# Designing a minibinder against a bacterial MaoC-like protein

The target is a MaoC-like protein from bacteria, possibly a single domain of it.

Target sequence: MTDRLDIETITVGQELSPINKYMTQEKINTYISAAEDYNPIHTDPEYAKNTAFKSTIAPGYQFIAYLSELMARDFGEKWITAGGMELRLIRPVFPKDTLSVGAKVVEKRKEGGNTFIKCDVWIKNQVGNDIVAGYTTVAC

The site spans helices and neighbouring strands, mixing nonpolar surface with charged side chains. An 81-residue helical minibinder meets it mainly through helices 2 and 3.

Starting binder sequence: MKLTAEQKKFLKKLFKAGRDYFKSSGSAGPNNKNFLLMISLKERLEDGEEKEEVLKDIRLLFKVLFGDKVIKEFDKIISKI

Predicted structure:
């Protein structure tokens, strides 16, 4: 039950099944409570409308968490024990944005008793703009 | 499926323990994929999507973090459906 993808059959160029998320102010508020990150740009509309964004925005950590979710879905325990990620935040996420969270296998090599896998990963919004880009690694 | 009040209380305590664990180790931040995974799992649980899959992933994360003692309690309370 902890094996999500069959590591033996993963190929370079394979895309993982995407995850789709709908961002809401309620989800932002839940994140803020869980992370104890009480920056008013995320929760106070009056404050936020006087910023360059003209709206509240989701915390970056909230939506990059969806990439950890994607990797845990497909790699299971190996992601938790032996995964890594390097990400770049490109654009903000607003309430009512729809996000597509994706990954593509770009490297697979066998060394010793392990299989090393690298994925290019991304998050895009509803109009196809990049929100996050980077890569993940898993030692399987 | 619907979580009971006892199950919700247990999960709330479990997520608090996870948050305290990451804070005390200096690991509660954007560079910790397991802290981020915990945050996403809490969001999924509150959204009510695919509760069995979310609970499975919650169980997996906290097994790795806290070991078998927590999992014995998890299984006792959560599988009591």
């Amino acid at each position: 039950m902890t094996d999500r993808l069959d590591i033996e059959t993963i190929t370079v160029g394979q895309e993982l099944s995407p995850i789709n998320k709908y961002m809401t102010q309620e989800k932002i508020n839940t994140y803020i409570s869980a992370a104890e990150d009480y920056n008013p740009i995320h929760t106070d509309p009056e404050y936020a409308k006087n910023t360059a964004f003209k709206s509240t925005i989701a915390p970056g950590y909230q939506f990059i968490a969806y990439l950890s979710e994607l990797m845990a879905r497909d790699f299971g325990e190996k992601w938790i024990t032996a995964g890594g990620m390097e990400l770049r935040l490109i654009r903000p996420v607003f309430p009512k944005d729809t996000l597509s969270v994706g990954a593509k296998v770009v490297e697979k090599r066998k060394e010793g008793g392990n299989t090393f896998i690298k994925c290019d990963v991304w998050i895009k919004n509803q109009v196809g703009n990049d929100i996050v880009a980077g890569y993940t690694t898993v030692a399987c | 499926m619907k979580l009971t009040a006892e199950q919700k209380k247990f999960l709330k305590k479990l997520f608090k323990a996870g948050r305290d664990y990451f804070k005390s180790s200096g690991s509660a931040g954007p560079n910790n994929k397991n802290f981020l995974l915990m945050i996403s799992l809490k969001e999924r649980l509150e959204d009510g999507e695919e509760k069995e899959e979310v609970l499975k992933d919650i169980r997996l994360l906290f097994k790795v973090l806290f070991g078998d003692k927590v999992i014995k309690e998890f299984d006792k309370i959560i599988s009591k459906i």

All structures and binding effects described here are computed, not measured. Each round edits the template, the best binder so far, which is replaced only when a variant improves on it.

## The surface around target Ile80 and Glu69

Round 1 makes Leu60→Asp and Leu61→Val in helix 3, and the prediction for binding is essentially no change. Leu60 rests against target Gly76, Glu77 and Ile80; aspartate gives this up and hydrogen-bonds to the backbone of target Met1. Val61 still touches target Ile80 and binder Leu65 joins it, which may offset the lost packing.

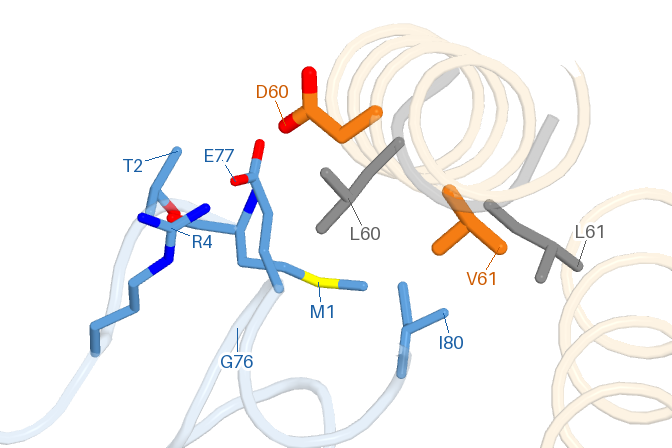
Leu60→Asp and Leu61→Val, with old side chains gray, new ones orange and target residues, including Met1, Glu77 and Ile80, blue. Throughout, dashed lines are the polar contacts of just the one model drawn; the text counts only contacts that most of the models share.

Round 2 moves to helix 2. After Asn34→Phe and Ile39→Val, the binder is expected to show a large loss in affinity. Phenylalanine keeps Asn34's packing against target Ile80 but cannot reproduce its hydrogen bond to that residue's backbone. Val39 retains target Tyr31 and adds target Ala65. The missing hydrogen bond is a plausible cause, although the edits are not tested separately.

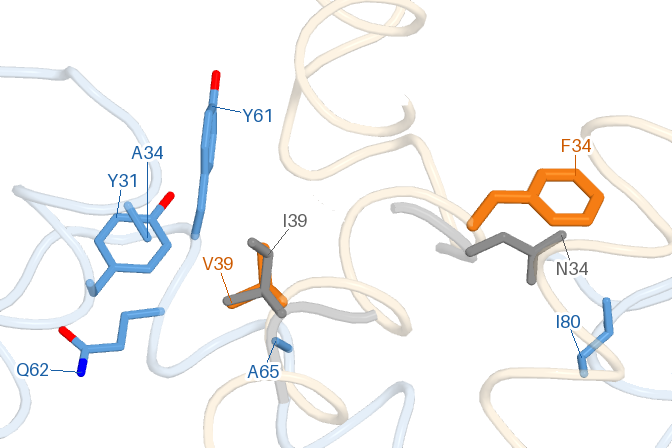
Asn34→Phe and Ile39→Val with target Tyr31, Ala65 and Ile80.

When round 3 introduces Leu37→Arg and Ser40→Glu into helix 2, predicted binding declines sharply. Leu37 fits against target Ser68, Ala72 and Ile80, whereas arginine keeps only the alanine. Ser40 hydrogen-bonds to target Glu69, and glutamate replaces that bond with a close approach of negative charges. Both poorer packing and repulsion probably contribute.

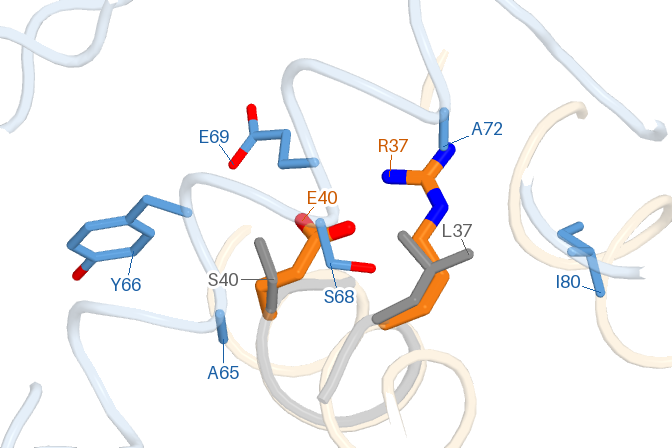
Leu37→Arg and Ser40→Glu with target Ser68, Glu69, Ala72 and Ile80.

Round 4 tries Lys33→Pro near the start of helix 2 and Lys56→Arg in helix 3. The modelled affinity exceeds that of the starting design, so this variant becomes the template. Proline gives up lysine's hydrogen bonds to the backbone of target Trp79 and Ile80, but keeps the backbone bond to target Ser68 and nestles against target Trp79, Gly83, Gly84 and Met85. Nearby, binder Asn31 gains contact with target Met85 and Leu87, and binder Phe35 with target Tyr61.

Proline restricts the backbone and often suits a helix's first turn, so it may hold this segment in a useful shape. Arg56, like the lysine before it, lies near the positive target Arg4, and its share of the gain cannot be separated.

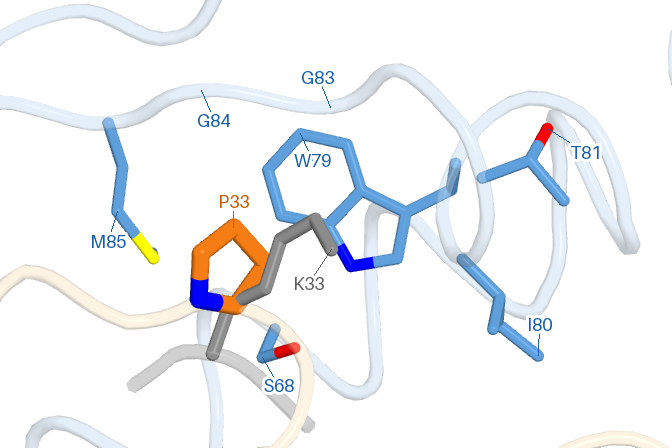
Lys33→Pro with target Ser68, Trp79, Gly83, Gly84 and Met85.

## The target's tyrosines and the binder's loop

In round 5, the sequence containing Phe35→Tyr in helix 2 and Leu61→Trp in helix 3 is predicted to bind about as tightly as the template. Either ring at position 35 lies against target Tyr61, so the hydroxyl seems to add little. In this template Leu61 only grazes target Ile80, and the larger tryptophan does no more.

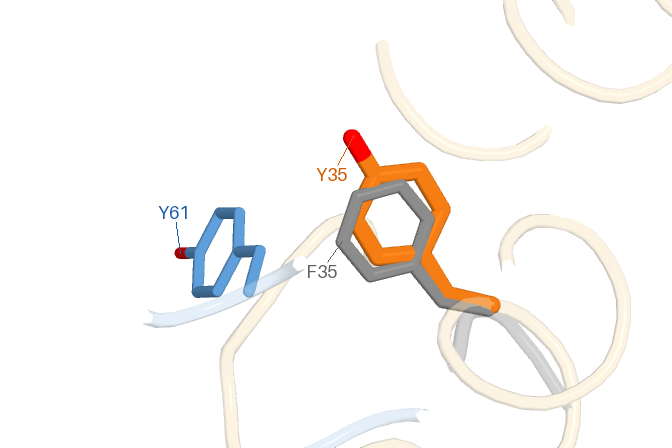
Phe35→Tyr beside target Tyr61.

Round 6 pairs Phe35→Tyr with Glu43→Trp, also in helix 2. For computed binding, the pair is strongly detrimental. Glu43 hydrogen-bonds to target Gln62 and Tyr66, while tryptophan instead leans on target Thr30 and Tyr31. The salt bridge from binder Asp47 to target Lys27 also disappears. Because Tyr35 is tolerated in round 5, the likely culprit is Trp43, whose bulk cannot replace a carboxylate's ability to accept hydrogen bonds.

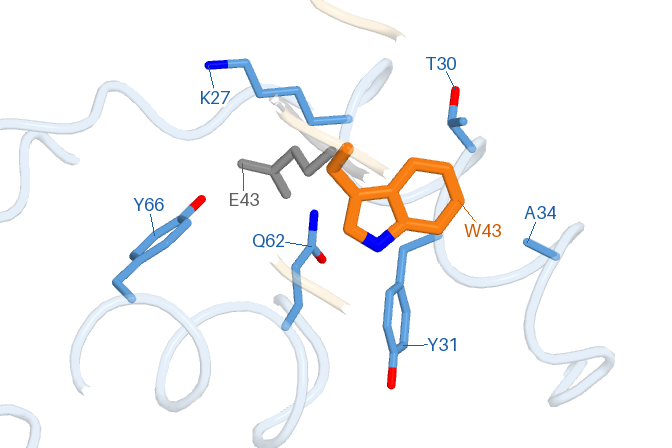
Glu43→Trp with target Lys27, Thr30, Tyr31, Gln62 and Tyr66.

For round 7, with Asn31→Asp in the loop before helix 2 and Glu53→Asp in helix 3, the computed verdict is little change. Asn31 touches target Met85 and Glu86 and hydrogen-bonds to the backbone of target Leu87; aspartate merely brushes the methionine. Shortening residue 53 removes a like-charge approach to target Asp3. The effects may cancel, or both may be small.

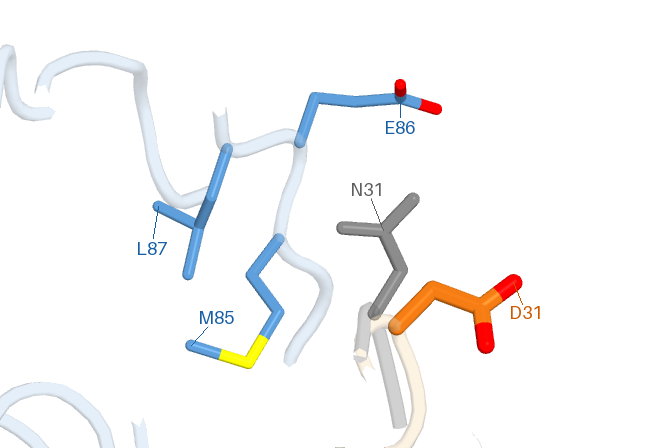
Asn31→Asp with target Met85, Glu86 and Leu87.

After Ile39→Trp and Leu60→Lys in round 8, the binder is expected to roughly match the template in affinity. Trp39 keeps target Tyr31 and trades target Ala65 for Ala34 and Ala35, suggesting room for a large ring. Lys60 loses leucine's packing on target Glu77 and Ile80 and approaches the like charge of target Arg4. A salt bridge gained between binder Arg19 and target Glu36 may help compensate.

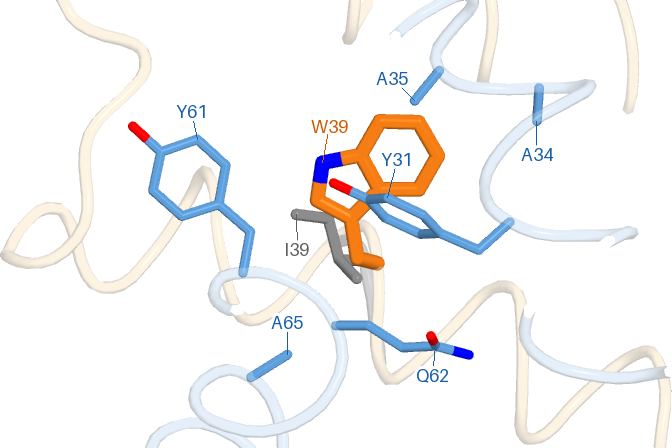
Ile39→Trp with target Tyr31, Ala34, Ala35 and Ala65.

When round 9 puts Gly29→Ala into the loop and Leu37→Phe into helix 2, modelled binding declines. Residue 29 hardly reaches target Tyr61 in either form. Phe37 keeps all of leucine's partners and adds target Glu69, yet binder Asn31 loses its hold on target Met85 and Leu87. The bulkier ring or the loss of glycine's flexibility could be shifting the loop.

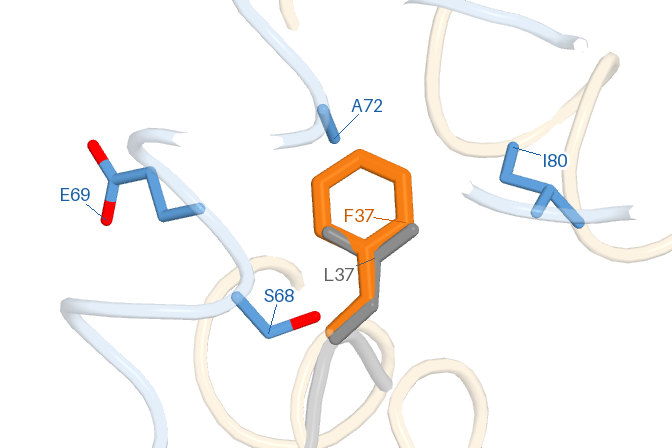
Leu37→Phe with target Ser68, Glu69, Ala72 and Ile80.

## The rim of the interface

Round 10 combines Ala28→Glu in the loop with Val64→Lys in helix 3. The predicted affinity surpasses the template's, and both edits are carried forward alongside Pro33 and Arg56. Before and after, residue 28 skims target Tyr61 and residue 64 packs against target Ile80, as lysine's long hydrocarbon stem allows. The contacts do not explain this gain.

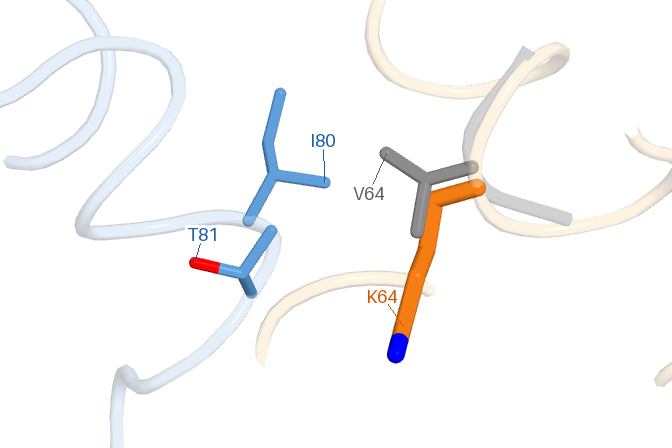
Val64→Lys with target Ile80 and Thr81.

In round 11, the sequence carrying Arg19→Phe in helix 1 and Lys42→His in helix 2 is computed to bind with much the same tightness. Phenylalanine settles against target Ala34 and Ala35, which arginine scarcely reaches, while residue 42 stays marginal. Binder Lys23 also gains a salt bridge to target Glu36, but these peripheral additions appear to be worth little.

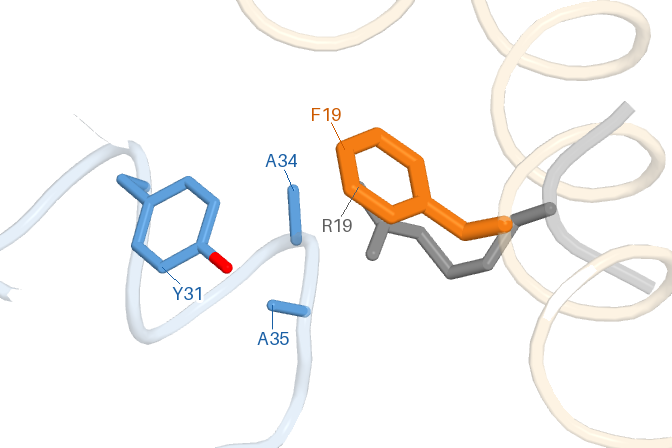
Arg19→Phe with target Tyr31, Ala34 and Ala35.

Round 12 repeats Arg19→Phe, now with Asp57→Leu in helix 3. For predicted binding, the pair is neutral. Phe19 again covers target Ala34 and Ala35, and residue 57 exchanges a salt bridge with target Arg4 for nonpolar contact with target Ala72. That bridge seems replaceable, at least when new packing accompanies its loss.

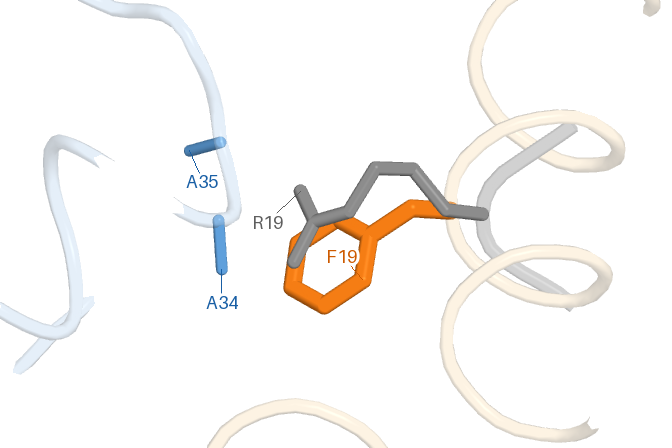
Arg19→Phe beside target Ala34 and Ala35.

The prediction for round 13, Phe35→Tyr with Glu52→Leu in helix 3, is again no real change. Tyr35 preserves the ring contact with target Tyr61. Neither glutamate nor leucine at position 52 has a lasting target partner, which probably explains why removing that charge matters so little.

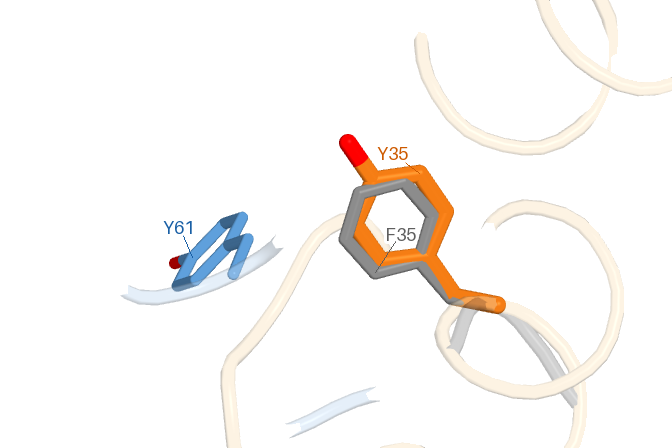
Phe35→Tyr with target Tyr61.

After Glu28→Asn and Lys42→Glu in round 14, expected affinity is on a par with the template's. Asn28 turns a glancing contact with target Tyr61 into a backbone hydrogen bond, without evident benefit. Residue 42 only grazes target Ala34 with either charge, consistent with a permissive edge position.

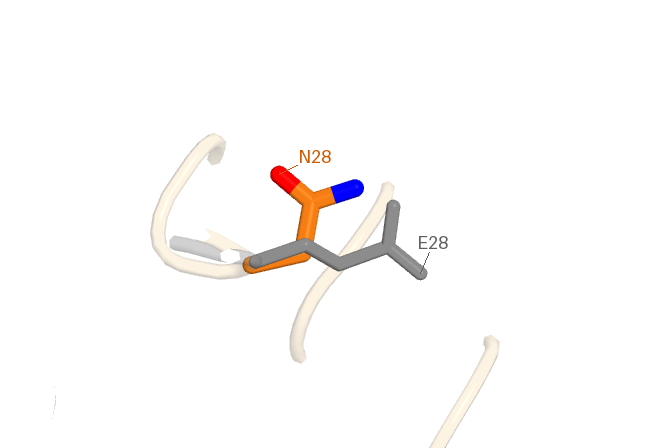
Glu28→Asn, with no target residue near enough to be drawn.

## The polar patch at target Glu69 and Lys21

When round 15 introduces Ser40→Met and Arg44→Gln into helix 2, predicted binding falls steeply. In the template, Ser40 hydrogen-bonds to target Glu69 and Arg44 forms a salt bridge with it. The variant cannot be placed reliably on the target, so its contacts are unknown. Crowding at position 40 and loss of charge pairing at 44 are reasonable guesses.

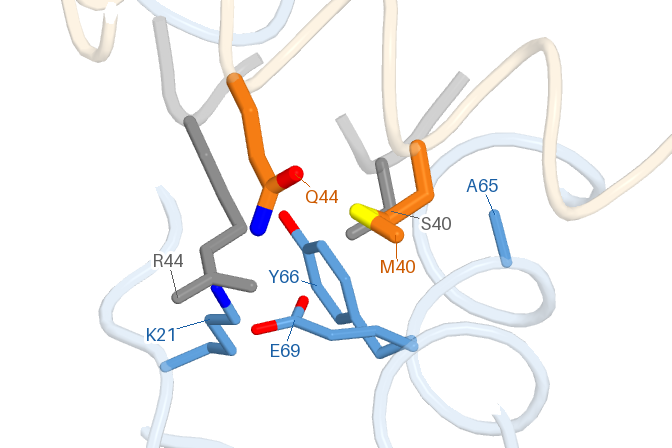
Ser40→Met and Arg44→Gln with target Lys21, Ala65, Tyr66 and Glu69.

Round 16 makes Arg44→Glu and Lys64→Arg, and the modelled affinity trails that of the template. Glu44 removes the like-charge approach to target Lys21, but faces target Glu69 with a negative charge where there was a salt bridge. Arg64 keeps the contact with target Ile80, so the charge reversal is the likelier cause.

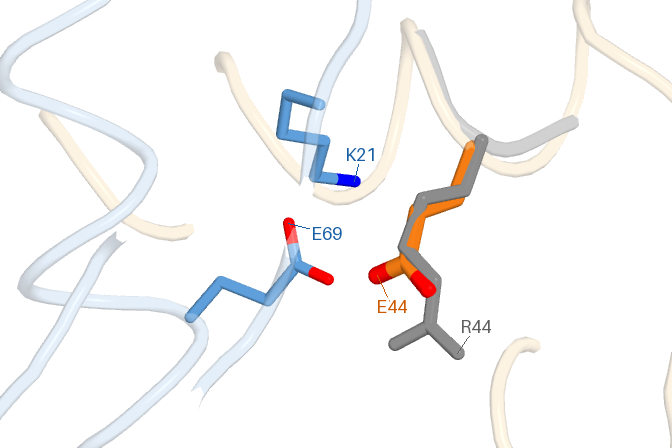
Arg44→Glu with target Lys21 and Glu69.

## The whole interface

The best design is the round 10 template, carrying Ala28→Glu, Lys33→Pro, Lys56→Arg and Val64→Lys. It is predicted to bind far better than the starting design, and its interface is modelled with confidence.

Final binder sequence: MKLTAEQKKFLKKLFKAGRDYFKSSGSEGPNNPNFLLMISLKERLEDGEEKEEVLRDIRLLFKKLFGDKVIKEFDKIISKI

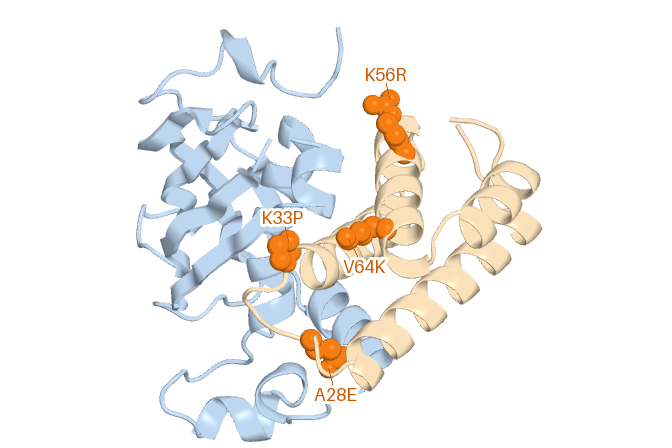
The final complex, with the target pale blue, the binder pale orange and side chains that differ from the start as orange spheres.

The predictions favor a binder whose helix 2 combines fitted nonpolar packing with specific polar partners. Leucine suits position 37, against target Ser68, Ala72 and Ile80, and the unedited binder Leu36 covers target Ile64, Ala65 and Met85. The favored polar side chains are an amide at 34 for the backbone of target Ile80, a carboxylate at 43 for target Gln62 and Tyr66, and a small hydroxyl at 40 and a positive charge at 44 for target Glu69.

On the binder, Pro33 with Arg56, and Glu28 with Lys64, are favored as pairs. Position 35 accepts phenylalanine or tyrosine, while 19, 42, 52, 57, 60 and 61 tolerate the changes tried. Although paired edits leave individual blame uncertain, the predictions argue against aromatic replacements at 34 and 43, arginine or phenylalanine at 37, larger side chains at 40, and removing or reversing the positive charge that faces target Glu69.